# Designing a minibinder for a YkgJ family cysteine cluster protein

The target is a YkgJ family cysteine cluster protein from Planctomycetota.

Target sequence: MDEVICKYRQLRADVDRQVDSLYAIHAQHIRCRQQCTDCCMNLTVWPVEFFAIVEDVRAAGIRPVFDEAALCGFLKDDLCQIYSFRPIICRTHGLPLVYLDDRGDEPRHCVIFCQKNFTAPEADAIEFGPDNTLDMEEANQSLARLHTAYLESGGPAGRDEQGRMALSRLIEFL

Starting binder sequence: QLYSLTPRVTERDGELYLVARVRPDPDAEFPLPHDVVYIVRVRDLAAKMAQVERAAEEYAQEYVEEQEAAQ

Here is the predicted structure of the unmutated complex.
């Protein structure tokens, strides 16, 4: 279990490095900031990610208060109470992410980003490729493999039909 | 109207690509949250444009159905 959570943190750190690179590369086109909450929502995550966040929040001594009326219950005054320990999806959302889209006749790669980003006319000329995007398809596959390893190492199973945990349940483990 | 679709053709490493960007209409009842850029190697431009148009429509319809079900 501890080895798998360590590998999760390595994946998260690698994602953070790529996120930092994208903010630098696309500085004039990205409007995302800590106080933007447009993409915040109540999430489910794999148990390996969930329990890694539990450990991080415990170690930080943070006692978040969950607001069931908010778009994401961890928001307080438009700030995420667990910002430093957010799930991988919260760290990447809004940036230019590569997914495999299988709508239509056959699978194809596409680049997905928040509609508030890349709005200037100059953005239409950007050639998206591996050097200026984040491969979210690969990140999601890596996370799923870590979750399988977590269960095999004796980690607890998720509570929903897909084997995931509602992130809101974090408060139950603090 | 849920979105507009802006196509262009580009060349990379001797291959032609259709690059088409889905732009959400901000005034829609359920505004789409994301732009989507499709990048498709072209051997028949009309056929590839049709594929992208169908993918964009499916994206838009799936999102609207999700929002309506959440009401």
């Amino acid at each position: 279990m501890d080895e798998v959570i360590c590998k999760y943190r390595q994946l998260r750190a690698d994602v953070d490095r790529q996120v930092d690179s994208l903010y630098a590369i696309h500085a004039q086109h990205i409007r995302c900031r800590q106080q933007c909450t447009d993409c915040c929502m109540n999430l489910t995550v794999w148990p390996v990610e969930f329990f890694a966040i539990v450990e991080d929040v415990r170690a930080a001594g943070i006692r978040p208060v969950f607001d069931e009326a908010a778009l994401c219950g961890f928001l307080k005054d438009d700030l995420c109470q667990i910002y430093s320990f957010r799930p991988i999806i919260c760290r990447t959302h809004g940036l230019p992410l590569v997914y495999l889209d299988d709508r239509g006749d056959e699978p194809r790669h596409c680049v997905i980003f928040c509609q508030k980003n890349f709005t200037a006319p100059e953005a239409d000329a950007i050639e998206f490729g591996p050097d200026n995007t984040l491969d979210m398809e690969e990140a999601n596959q890596s996370l799923a493999r870590l979750h399988t390893a977590y269960l095999e190492s004796g980690g607890p199973a998720g509570r929903d039909e897909q084997g995931r945990m509602a992130l809101s349940r974090l408060i139950e483990f603090l | 109207q849920l979105y507009s679709l802006t196509p262009r053709v580009t060349e990379r490493d001797g291959e032609l690509y259709l690059v088409a960007r889905v732009r959400p209409d901000p005034d829609a009842e359920f505004p789409l949250p994301h732009d989507v850029v499709y990048i498709v190697r072209v051997r028949d431009l009309a056929a590839k444009m049709a594929q992208v148009e169908r993918a964009a429509e499916e994206y838009a319809q799936e999102y609207v159905e999700e929002q309506e079900a959440a009401q």

All structures and changes in binding described here are computed predictions, not laboratory measurements.

## The helix and the first strand

Q: What happens when A becomes Q at position 55, in the binder's helix?

A: The variant ranks far below the starting design. A55 only grazes target D101, R103 and R108, and with glutamine the binder cannot be placed reliably. There may be too little room here for a longer side chain.

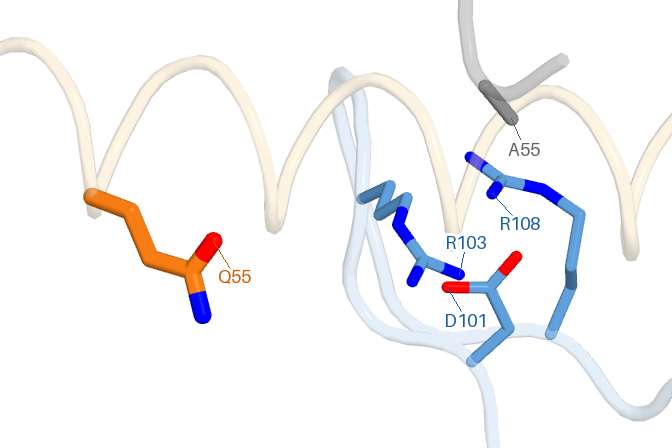
A to Q at position 55, overlaid on the earlier pose, with the old side chain gray, the new one orange, and target D101, R103 and R108 blue. Each close-up shows one of several predicted models, with close polar atoms joined by dashes; the text follows the consensus of the predictions, so the two can differ.

Q: How does R to L at neighboring position 54 fare?

A: It is strongly disfavored by the calculation. Binder R54 forms a salt bridge with target D105, which uncharged leucine cannot make. That loss could be the cause, though the variant's pose is too uncertain to confirm it.

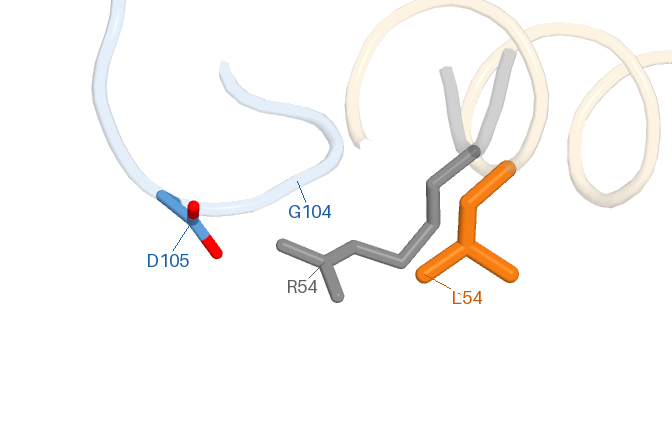
R to L at position 54, overlaid on the earlier pose beside target G104 and D105.

Q: What does Y to L at position 59, farther along the helix, do?

A: The ranking hardly moves, so the starting sequence remains the working design. Leucine rests against target R103, as tyrosine does. Elsewhere, binder Q51 gains contact with target D105, while binder P33 loses its backbone hydrogen bond to target Q115 and binder H34 its packing against target F113.

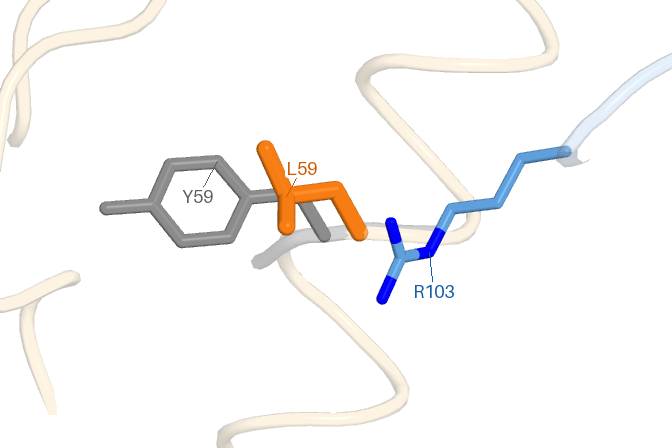
Y to L at position 59, with target R103.

Q: In the binder's first strand, what follows from R to L at position 8?

A: The mutation is predicted to impair binding. Binder R8 hydrogen-bonds to the backbone of target D124 and I126 and pairs its charge with target E127. A leucine side chain can do neither, and no dependable pose emerges.

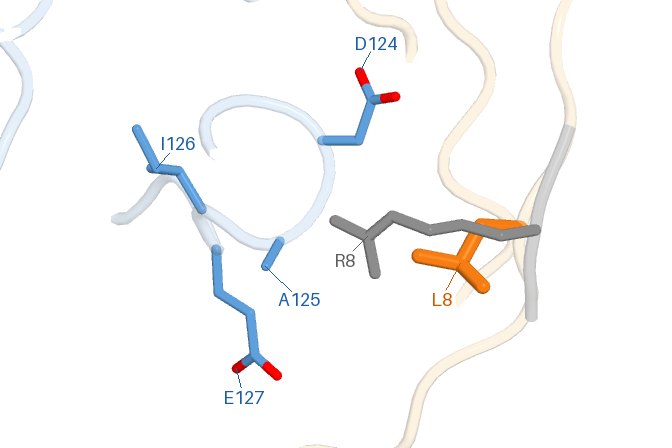
R to L at position 8, with target D124, A125, I126 and E127.

Q: Back in the helix, how does Y to S at position 59 compare?

A: It comes out far behind in the prediction, with the binder's placement uncertain. Tyrosine and leucine both lie against target R103, so serine is probably too small or too polar to supply that packing.

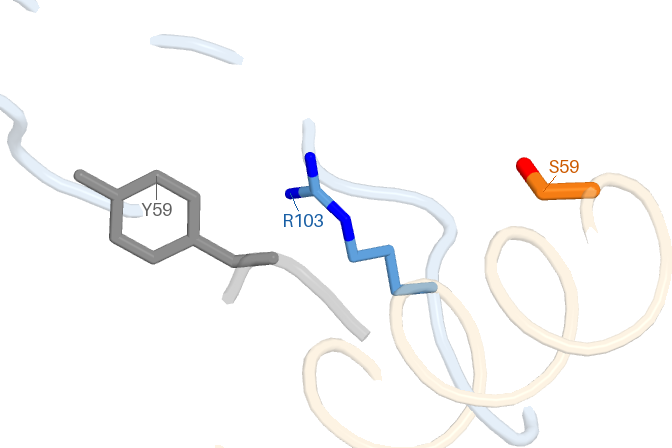
Y to S at position 59, overlaid on the earlier pose beside target R103.

Q: What about E to P at position 58?

A: The predicted effect is strongly negative. Binder E58 leans on target R103 and hydrogen-bonds to the backbone of target G104, whereas the variant has no trustworthy pose. Proline lacks glutamate's polar group and tends to disrupt helices, and either could contribute.

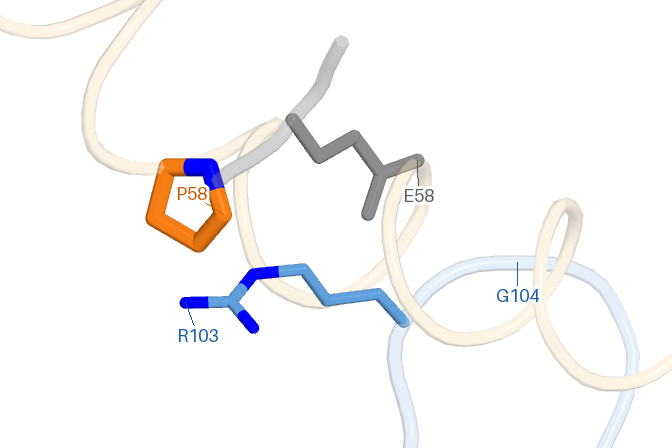
E to P at position 58, overlaid on the earlier pose beside target R103 and G104.

Q: How does the first strand respond to R to F at position 8?

A: This trial ranks lower than the working design. Phenylalanine cannot reproduce arginine's bonds to target D124, I126 and E127, and the pose is again unreliable. With both leucine and phenylalanine disfavored, this site seems to need charge or hydrogen bond donors more than hydrophobic bulk.

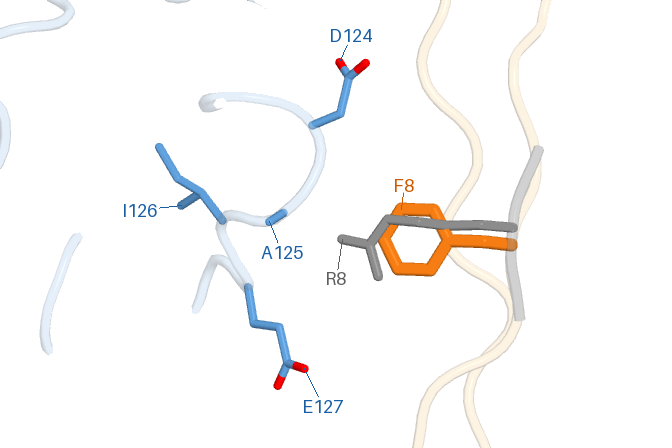
R to F at position 8, with target D124, A125, I126 and E127.

Q: What comes of Q to Y at position 51, in the helix?

A: The prediction is about level, and the mutation is not kept. Glutamine only brushes target D105, E106 and R108, while tyrosine settles against R108. Binder Y38, however, loses its contacts with target D101 and R108, so the gain and losses may cancel.

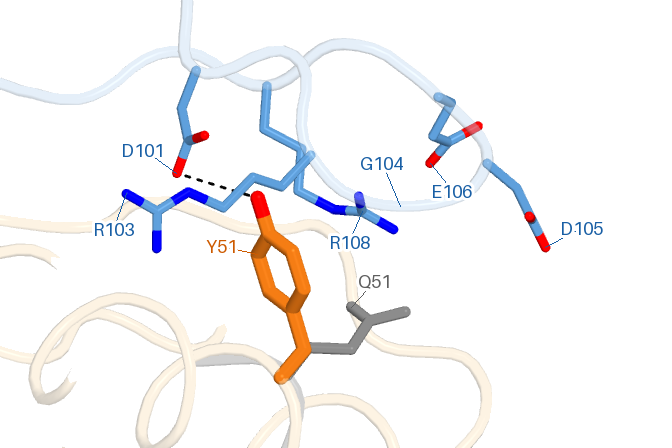
Q to Y at position 51, with target D101, R103, G104, D105, E106 and R108.

## The second and third strands

Q: The binder's third strand pairs with a target strand. What does H to F at position 34 do there?

A: It comes out ahead in the prediction and enters the working design. Histidine hydrogen-bonds to target H93 and packs against H93, I112 and F113. Phenylalanine gives up H93, keeps the other two and adds target C39 and C114, suggesting that a nonpolar ring suits this largely hydrophobic patch. Binder I39 also gains a backbone hydrogen bond to target H109, extending the strand pairing, while binder Y38 lets go of target D101.

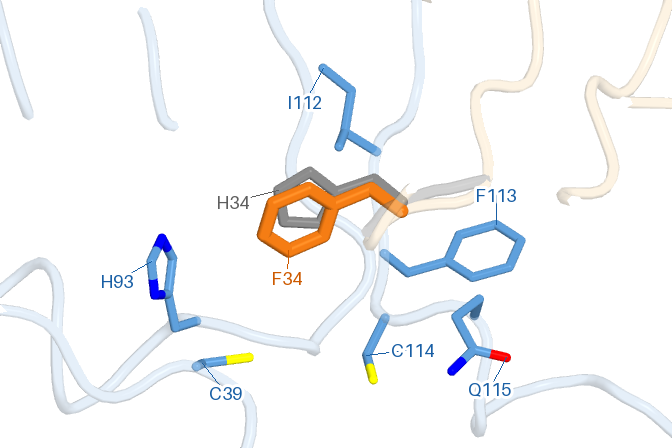
H to F at position 34, with target C39, H93, I112, F113, C114 and Q115.

Q: In the second strand, what is the effect of R to M at position 21?

A: The variant ranks far lower than the working design. Binder R21 lies against target F113, hydrogen-bonds to the backbone of F118 and forms a salt bridge with D124. Methionine keeps only a faint touch on F113, and binder R8 also loses its hydrogen bond to target D124. Arginine's combination of reach and charge appears important here.

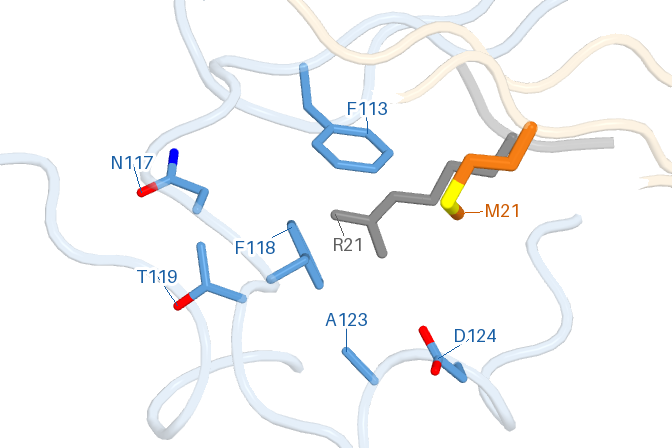
R to M at position 21, with target F113, N117, F118, T119, A123 and D124.

Q: How does D to S at position 35, in the third strand, turn out?

A: It is favored by the calculation and joins F34 in the working design. Serine retains aspartate's backbone hydrogen bond and packing with target F113 but no longer rests on Q115. Binder R23 gains a hydrogen bond to the backbone of target T119. Removing a nearby negative charge may free that arginine to reach the target.

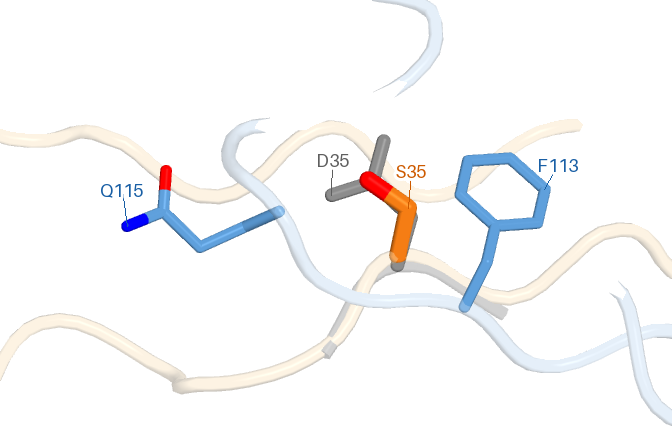
D to S at position 35, with target F113 and Q115.

## Along the helix

Q: What happens with Q to E at position 61?

A: The predicted effect is neutral, and glutamine stays. Neither residue makes lasting contact with the target. Binder Q51 gains a hydrogen bond to the backbone of target E106, without an evident benefit.

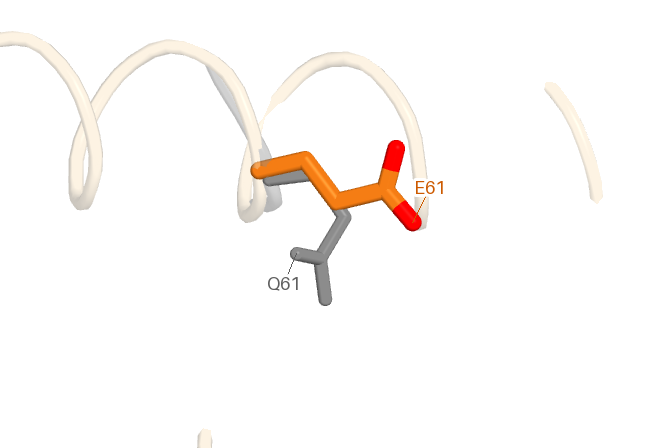
Q to E at position 61, with no target residue close enough to draw.

Q: And K to A at position 48?

A: This mutation is predicted to improve binding greatly, and it is carried forward with F34 and S35. Lysine forms a salt bridge with target E106, whereas alanine has no stable partner on the target. Binder Q51 gains a hydrogen bond to the E106 backbone, while binder V36 and Y38 lose their packing against target C110 and R108, respectively. The same Q51 bond appears in the neutral trial at position 61, so the contacts do not explain this large gain.

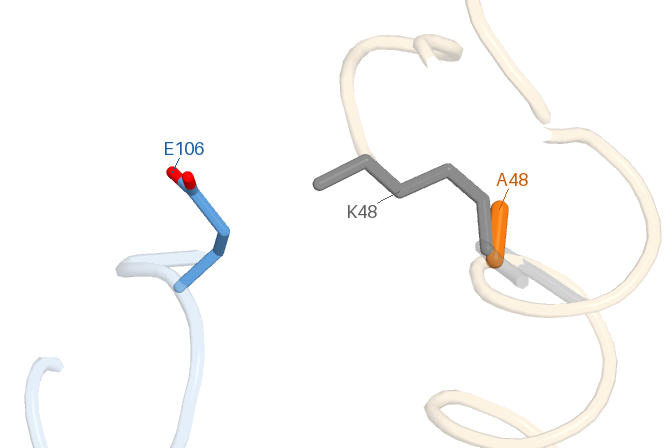
K to A at position 48, with target E106.

Q: Where does R to H at position 54 land?

A: It ranks about the same and is not adopted. In this working design, binder R54 no longer holds target D105, and histidine makes no persistent contact either. The contrast with the earlier leucine could reflect the changed background, the different side chain, or both.

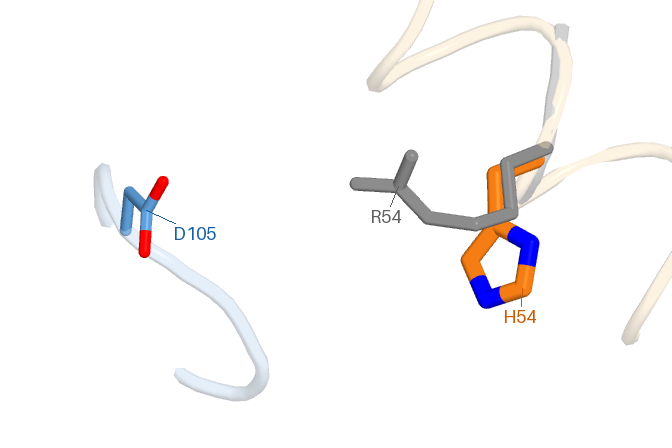
R to H at position 54, with target D105.

## The third and first strands

Q: What does the reversal, F to H at position 34, do now?

A: The calculation finds little difference, and F34 stays. Histidine regains its hydrogen bond and packing with target H93, keeps I112 and F113, and lacks phenylalanine's contact with C114. Phenylalanine's earlier advantage thus seems to depend on the rest of the binder, which now carries S35 and A48.

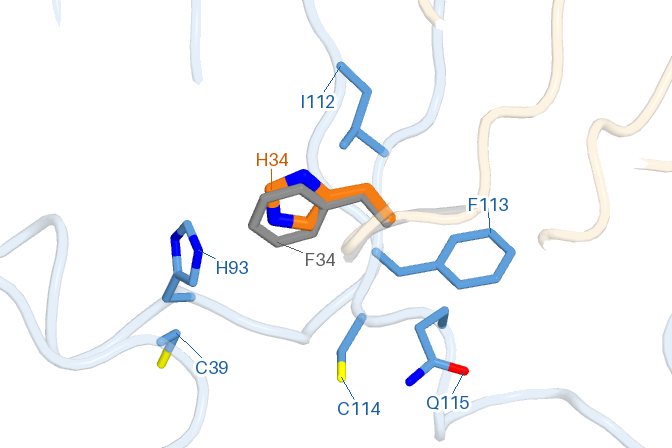
F to H at position 34, with target C39, H93, I112, F113, C114 and Q115.

Q: How does R to H at position 12, in the first strand, fare?

A: Predicted binding is essentially unchanged, and arginine remains. Binder R12 hydrogen-bonds to the backbone of target F128 in the starting design, but by now neither it nor histidine engages the target consistently, which may explain the tolerance. Binder F34 picks up contact with target H93.

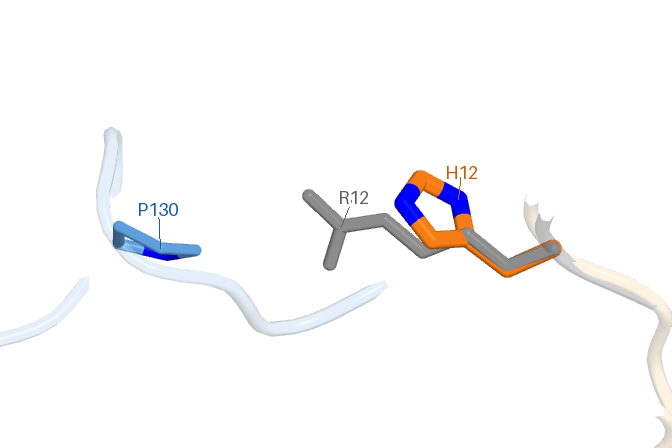
R to H at position 12, with target P130.

## The whole interface

The best design carries H to F at position 34, D to S at position 35 and K to A at position 48. It ranks far higher than the start, and its interface is predicted with confidence.

Final binder sequence: QLYSLTPRVTERDGELYLVARVRPDPDAEFPLPFSVVYIVRVRDLAAAMAQVERAAEEYAQEYVEEQEAAQ

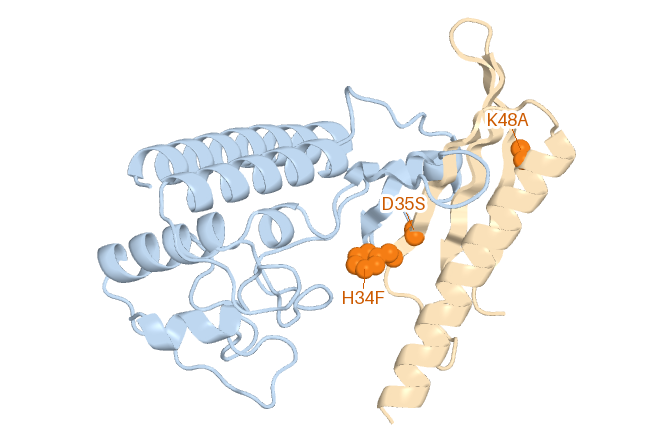
The final complex, with the target pale blue, the binder pale orange and the side chains that differ from the start as orange spheres.

The predictions favor a binder whose third strand pairs with the target's, with backbone hydrogen bonds from binder P33, S35, V37 and I39 to target Q115, F113, V111 and H109, respectively. Binder position 34 suits a ring against target I112 and F113, with phenylalanine and histidine about equal in the final background. At position 35, small, neutral serine is preferred to aspartate.

Beside this pairing, the calculation favors arginines at binder positions 8 and 21, where they reach target E127, D124 and nearby backbone. The hydrophobic replacements tried there all fall behind. Binder R23 makes similar contacts, though it is untested.

In the binder's helix, alanine is strongly favored over lysine at position 48, despite the lost salt bridge. Judging from the starting background, position 59 needs some bulk, such as tyrosine or leucine, and the choices to avoid are leucine at 54, glutamine at 55, proline at 58 and serine at 59.